Q: An arginine in a loop of the bacterial transcriptional activator HlyU lies at the site facing this 93-residue minibinder. How does the binder meet it?

The target is: MSILKKLFGGGGTRGGNGASPPMTVVAEQVIDGVKVEAAPMPEGSGQYRLCALLSKEIGGEVKTHKLIRADVFPSRDDAVEAAFRKARRVIEEQGDALFR

The starting binder is: SIKKLILKEIKQVLRELVPGFNENLKVSLKESENEKFVKQAFEITESFLSEGIYTERSILDFAEDVRDIVRNFKLSKKEAKIVLDIIEAILNQ

A model of the two together, with the target as the first chain:
Amino acid sequence: MSILKKLFGGGGTRGGNGASPPMTVVAEQVIDGVKVEAAPMPEGSGQYRLCALLSKEIGGEVKTHKLIRADVFPSRDDAVEAAFRKARRVIEEQGDALFR
Amino acid sequence: SIKKLILKEIKQVLRELVPGFNENLKVSLKESENEKFVKQAFEITESFLSEGIYTERSILDFAEDVRDIVRNFKLSKKEAKIVLDIIEAILNQ
Repeated sequence: MSILKKLFGGGGTRGGNGASPPMTVVAEQVIDGVKVEAAPMPEGSGQYRLCALLSKEIGGEVKTHKLIRADVFPSRDDAVEAAFRKARRVIEEQGDALFR
Repeated sequence: SIKKLILKEIKQVLRELVPGFNENLKVSLKESENEKFVKQAFEITESFLSEGIYTERSILDFAEDVRDIVRNFKLSKKEAKIVLDIIEAILNQ
């Protein structure tokens, strides 16, 4: 975590802000050897934001990539479907570069 | 540089959507550090940067995320400048 993230007070320091919900995985798929865990974030009024955790074992180590967008959806199921669709595109375009 | 291309796209989005936006406006981040739009700007930027390969499509997708934040929170010119400063600071880490 960089010193700039601490100075800005964003997600990196998060201490006093209890408004952020934890990640709640509600669905899982494996896409091209990448595990995709859809965890849409509630945004109020029944809306959900696109969020997923992508992971893959590389060289005996599990590597992860957090896919999070500002896009909101009218239901949790819609956000899950969108997360899998976006994850598939990202995996297809990036391959193992997602995991460095 | 790719960082300059990314910032150019983001500045263009903010100029299009935010009346009176000025990329040279001076703003303080401390007063806004706990705002939802600040948290989302941080989240989408870290997600974008961790992708590893920056294509035209991935940059435009990131610009669309910024557009969504502007629209969802109806950002003022000062708030839009805060978002730009966050993005630039993270890119220059």

A: That is target Arg69, which forms salt bridges with binder Glu51 and Asp65. The binder's second and third helices cover its loop, and the second also meets the neighbouring strands. Other contacts reach target helices near both ends of the chain. All structures and binding effects here are computed rather than measured.

Q: With the starting binder as the incumbent, the best design so far, is the E46R mutant predicted to bind more tightly or more loosely?

A: Far more loosely. Binder Glu46, in helix 2, forms a salt bridge with target Lys5. Arginine would put like charges together, which may be why the mutant has no reliable placement on the target.

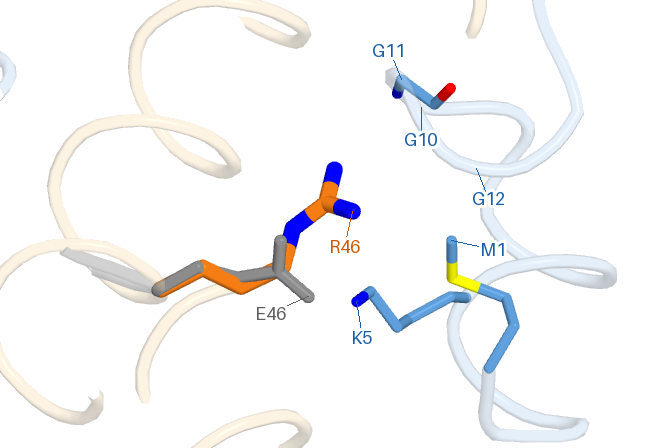
E46R is laid onto the earlier pose, with the old side chain gray, the new one orange and target residues, including Met1 and Lys5, blue. Here and below, any dashes link polar atoms that lie close in one sampled model; some don't hold up in repeat predictions, and the text doesn't count them.

Q: True or false: F42N/E46M/E51A/Q93F is predicted to bind less tightly than the incumbent.

A: True, far less tightly. Binder Phe42 and Glu46 meet target Lys5, binder Glu51 pairs with target Arg69, and binder Gln93 rests against target Leu4. Losing the acidic partners plausibly hurts, but no dependable complex emerges and the mutations cannot be judged separately.

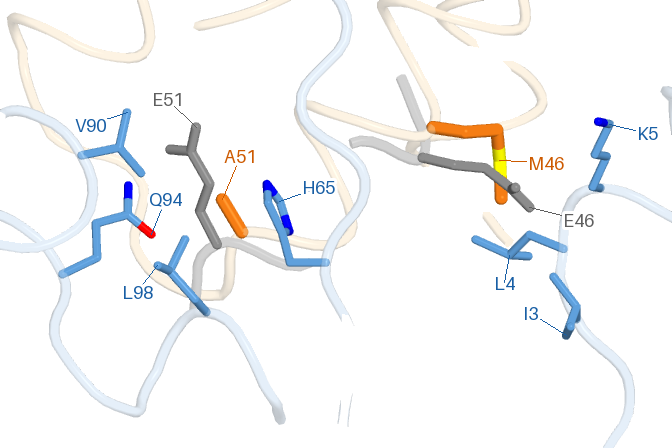
E51A and E46M are shown with target residues including Lys5, Gln94 and Leu98.

Q: Does N72R make the binder less sticky toward the target?

A: No, it is predicted to be much stickier, and it becomes the incumbent. Binder Asn72, in helix 3, only grazes target Ala70 and Val72. Arginine hydrogen-bonds to the Ala70 backbone and lies against Val72, so its longer reach probably helps. Binder Ala89 also gains contact with target Leu7, while binder Asp68 loses its packing against target Ala70.

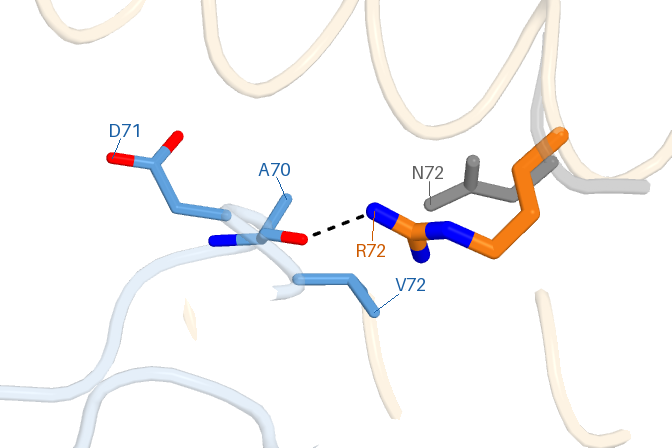
N72R is shown with target Ala70, Asp71 and Val72.

Q: What does E43I do to binding strength?

A: Predicted strength falls sharply. Binder Glu43, in helix 2, pairs with target Arg49 and leans on target Ile68. Isoleucine could offer nonpolar contact but no salt bridge, a likely reason the mutant finds no convincing fit.

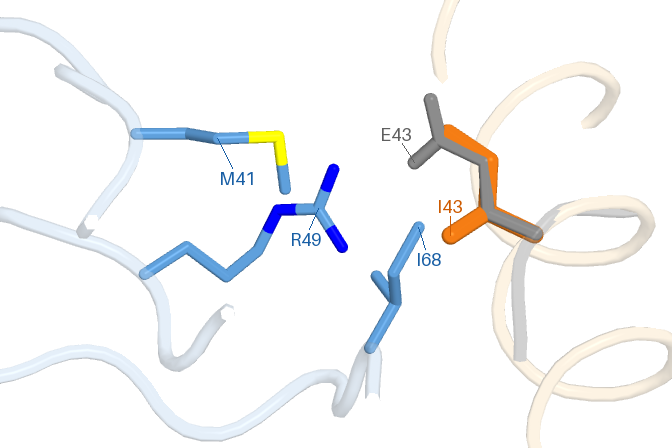
E43I is overlaid on the earlier pose near target Met41, Arg49 and Ile68.

Q: Is the D65Q mutant a better binder than the incumbent?

A: No, it is predicted to be far poorer, with no trustworthy pose. Binder Asp65, in helix 3, forms a salt bridge with target Arg69 and a hydrogen bond to the target's Ala70 backbone. Glutamine is longer and neutral. A short acid seems to suit this spot, despite the like charge of target Asp71 nearby.

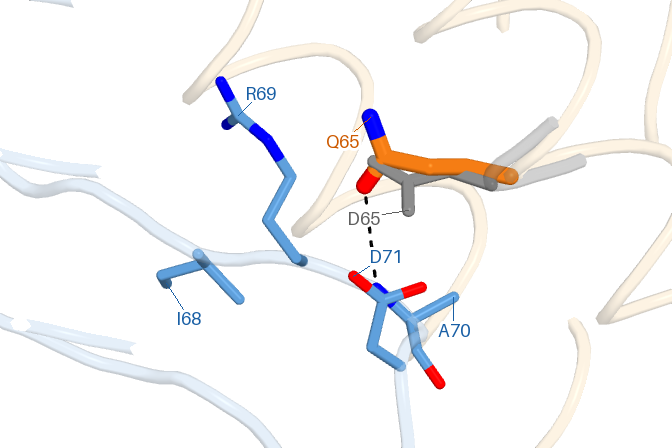
D65Q is shown with target Ile68 through Asp71.

Q: Is L29E/E33N/S47N/D65E a tighter or a looser binder than the incumbent?

A: Far looser in the prediction, and its placement is uncertain. Binder Leu29 and Glu33 touch target Phe8, while binder Ser47 hydrogen-bonds to the backbone of target Lys66 and Ile68. A new charge beside Phe8 could hurt, as could longer side chains at binder positions 47 and 65.

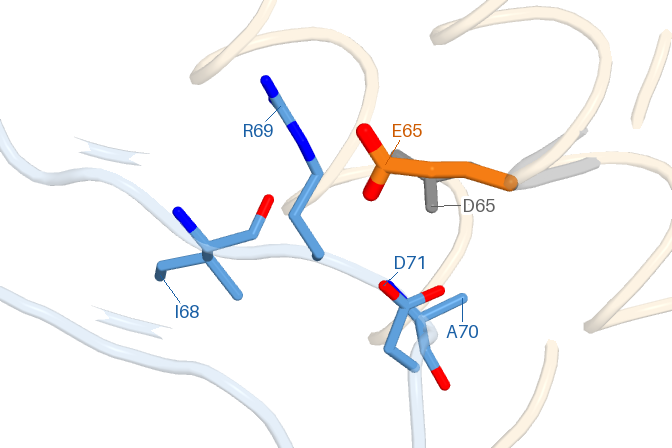
D65E is overlaid on the earlier pose beside target Arg69 and Ala70.

Q: True or false: Q40M/L49D/R72M/I90S is expected to bind less tightly.

A: True, by a wide margin, with no credible bound arrangement. Binder Gln40 hydrogen-bonds to target Glu43, and binder Arg72 to the target's Ala70 backbone. Methionine can replace neither bond. Binder Leu49 meets target Arg100 through its own backbone and binder Ile90 touches target Ile3, so those mutations may also contribute.

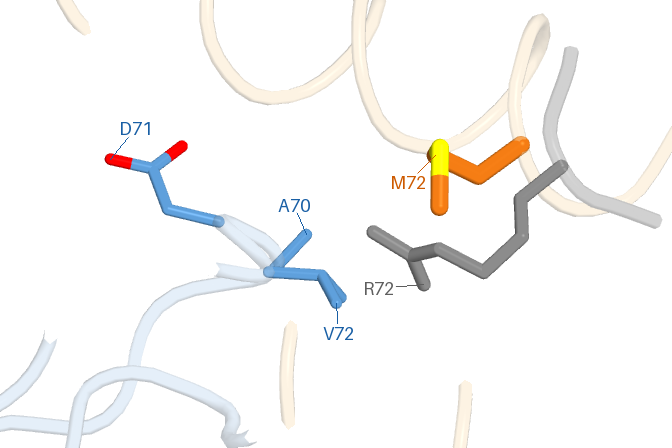
R72M is overlaid on the earlier pose near target Ala70, Asp71 and Val72.

Q: With I90H, does the binder become less sticky?

A: No, it is modelled as stickier and takes over as incumbent. Binder Ile90, in helix 4, rests on target Ile3, whereas histidine has no lasting target contact. Binder Leu29 and Glu33 also let go of target Phe8, and binder Ala89 of target Ile3. These losses do not explain the gain.

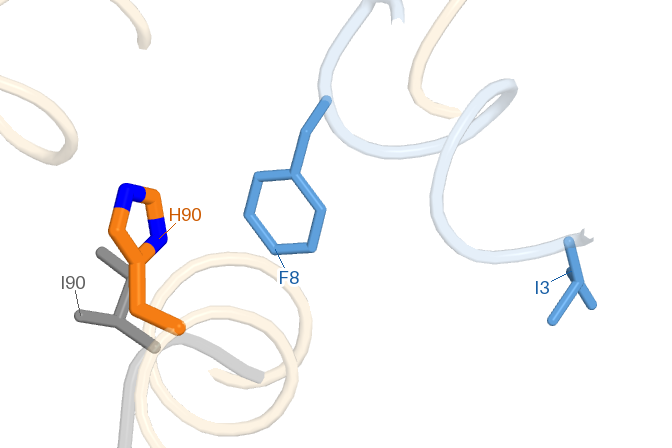
I90H is shown with target Ile3 and Phe8.

Q: Identify the impact of E33L on binding strength.

A: Computed strength decreases, so the incumbent stays. Binder Glu33, in a loop, has no steady partner on the target, while leucine settles against target Phe8. That looks chemically favorable, so the contacts leave the decline unexplained.

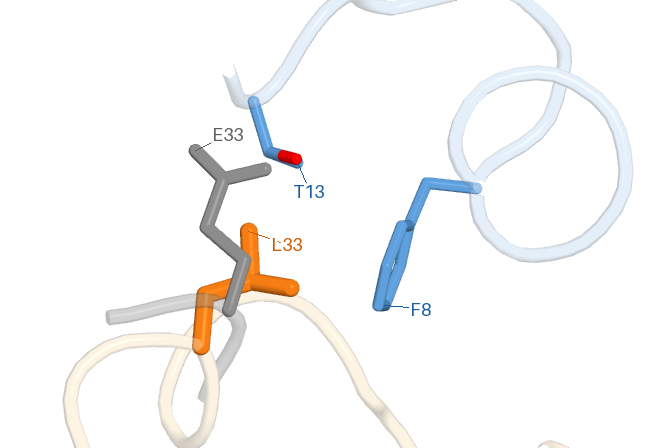
E33L is shown with target Phe8 and Thr13.

Q: Does E51T/I53Y/D65W/I69Y make a better binder?

A: No, a far poorer one by prediction, with no settled pose. Binder Glu51 and Ile53 sit against target Gln94, and binder Asp65 and Ile69 against target Ala70. Bulky aromatic rings may crowd these surfaces, and tryptophan cannot keep the salt bridge to target Arg69.

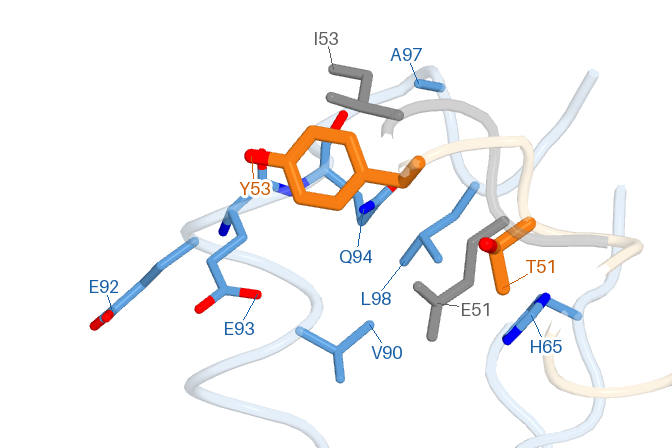
E51T and I53Y are overlaid on the earlier pose near target Gln94, Ala97 and Leu98.

Q: Relative to the incumbent, is F42I/S47K/F62S/D65S tighter or looser?

A: It is predicted to be much looser and cannot be placed reliably. The binder loses Ser47 and Asp65, which bond to the target backbone, and Phe42, which touches target Phe8. Binder Phe62 has no persistent target contact but might support the fold. Any of these could matter.

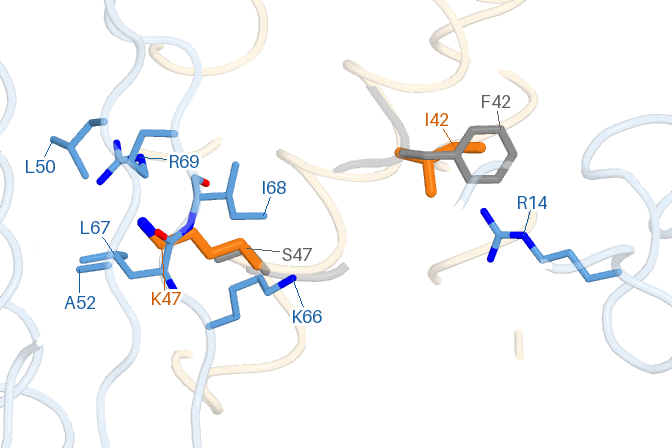
S47K and F42I are overlaid on the earlier pose with target residues including Lys66, Leu67 and Ile68.

Q: True or false: K36L/K39E/I44A/I69F binds less tightly in the predictions.

A: True, much less tightly. Binder Lys36 forms a salt bridge with target Glu43, which leucine cannot, while binder Lys39 hardly reaches the target. Binder Ile44 and Ile69 both cover target Ala70, so shrinking one and enlarging the other may spoil the fit. With no dependable pose, the cause stays open.

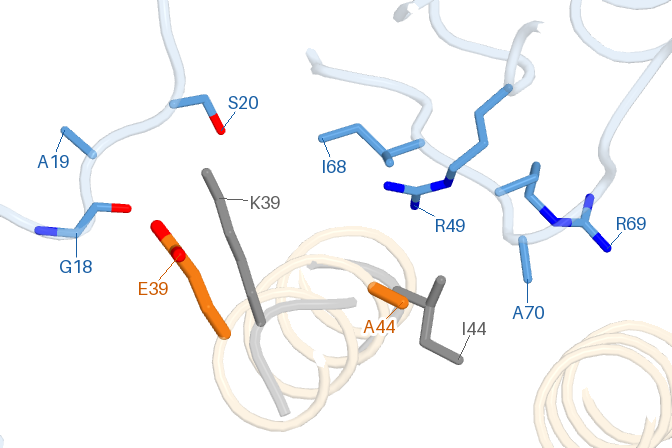
K39E and I44A are overlaid on the earlier pose near target Ser20, Arg69 and Ala70.

Q: Is the G52Y/R57K/D61P/F62W mutant less sticky?

A: Yes, it is expected to be far less sticky, and its bound geometry is unresolved. The backbone of binder Gly52 hydrogen-bonds to target Gln94, while binder Arg57 and Asp61 pair with target Glu93 and Arg89, respectively. Proline may disrupt helix 3 and tyrosine may strain the preceding loop, though neither is tested alone.

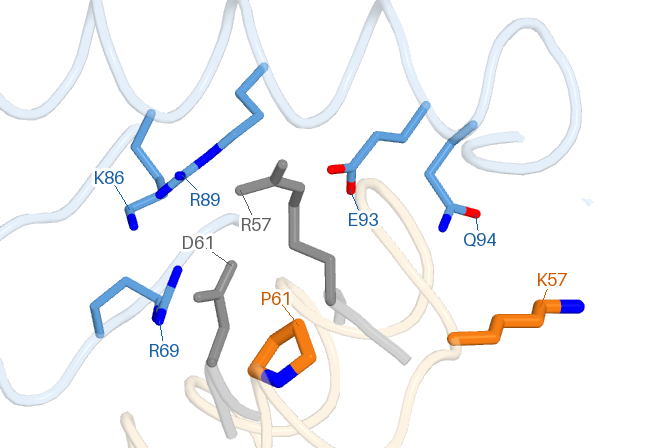
D61P and R57K are overlaid on the earlier pose near target Arg69, Arg89 and Glu93.

Q: How does S47D/E51R/D61N/D68L affect binding strength?

A: Predicted strength drops steeply, and the binder shifts. Its new Asp47 hydrogen-bonds to target His65 instead of the backbone of target Lys66 and Ile68. Binder Arg51 brings positive charge near target Arg69, and binder Asn61 lacks the salt bridge to target Arg89. Together these probably outweigh binder Leu68's new packing against target Ala70 and Asp71.

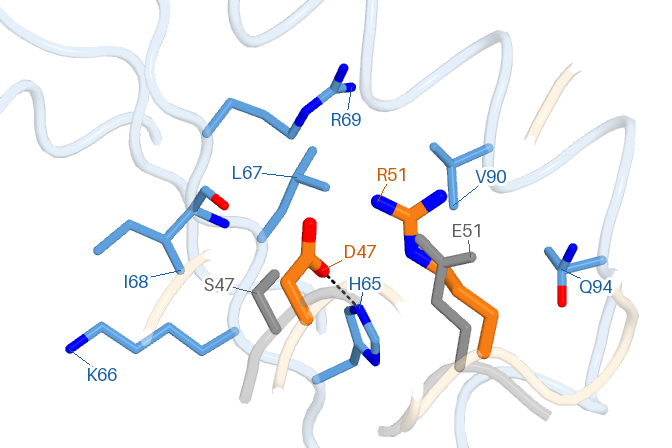
E51R and S47D are shown with target residues including His65, Arg69 and Gln94.

Q: Is the K39R mutant a better binder than the incumbent?

A: No, they are predicted to be on par, and the mutation is not kept. Binder Lys39, in helix 2, brushes target Ser20 and Pro21, and arginine only brushes Pro21. Keeping the charge at so peripheral a position apparently changes little.

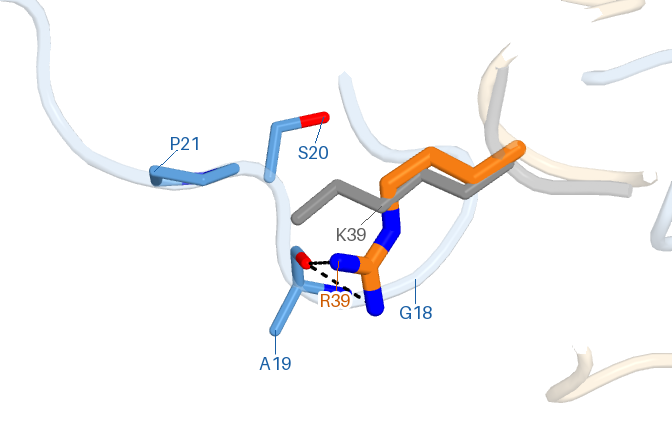
K39R is shown with target Gly18 through Pro21.

Q: Is E33L/I44V/D68K/H90I tighter or looser than the incumbent?

A: Tighter, as modelled, and all four mutations carry forward. Binder Lys68 turns a like-charge encounter with target Asp71 into a salt bridge. Binder Val44 keeps contact with target Arg69 and Ala70, binder Leu33 lies against target Leu7 and Phe8, and the restored binder Ile90 skims target Leu4. Binder Arg72 loses a salt bridge to target Glu43. The charge reversal is a plausible contributor, especially as E33L alone does worse, but no mutant isolates it.

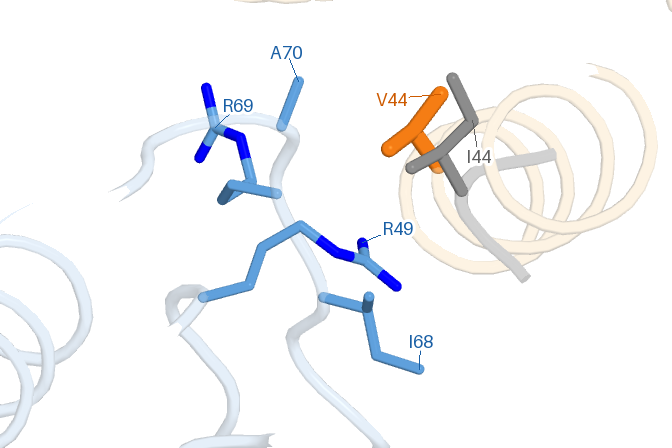
I44V is shown with target Arg49, Ile68, Arg69 and Ala70.

Q: True or false: A89E binds less tightly than the incumbent.

A: False; predicted binding is roughly equal, and the incumbent stays. Binder Ala89, in helix 4, scarcely meets target Ile3. Glutamate reaches target Met1 and Leu4, and binder Lys39 gains contact with target Phe8, without evident benefit.

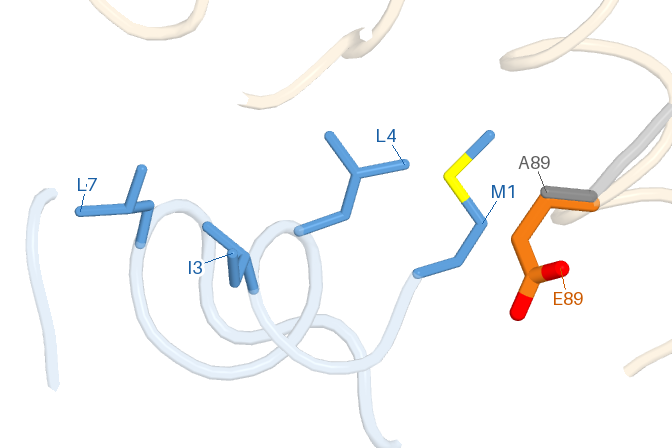
A89E is shown with target Met1, Ile3, Leu4 and Leu7.

Q: Which design ranks best overall?

A: The one carrying E33L/I44V/D68K/N72R. It is predicted to bind far better than the start, with a confidently modelled interface.

Its sequence is: SIKKLILKEIKQVLRELVPGFNENLKVSLKESLNEKFVKQAFEVTESFLSEGIYTERSILDFAEDVRKIVRRFKLSKKEAKIVLDIIEAILNQ

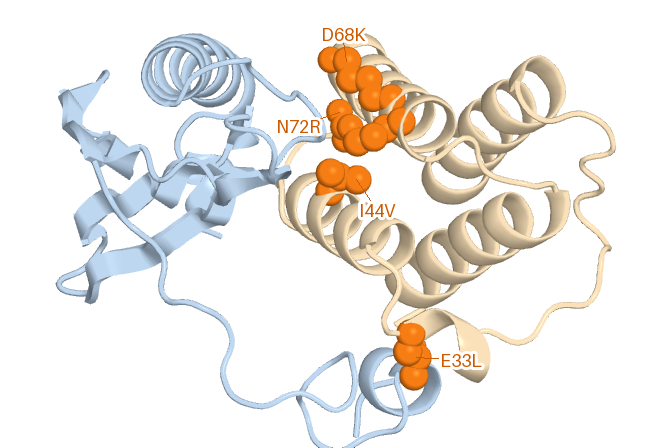
The final complex shows the target in pale blue and the binder in pale orange, with side chains that differ from the start as orange spheres.

Q: What does this target want from a binder?

A: The predictions favor a helix 3 that complements the target loop from Arg69 to Val72. Single mutations support binder Asp65, a short acid facing target Arg69, and binder Arg72, a long hydrogen-bond donor reaching the target's Ala70 backbone. They also support binder Glu43, in helix 2, opposite target Arg49.

With less certainty, since the mutations come in groups, they favor a positive binder Lys68 opposite target Asp71, a small polar binder Ser47 against the target strand's backbone, and a branched nonpolar residue at binder position 44. The best design also keeps the binder loop from 51 to 53 against target Gln94.

The predictions disfavor removing the acids at binder positions 43 and 65 or reversing the charge at 46. Positive charge at 51, proline in helix 3 and bulky rings facing the target loop are suspect too. Extra contact with the target's N-terminal helix does not by itself improve predicted binding.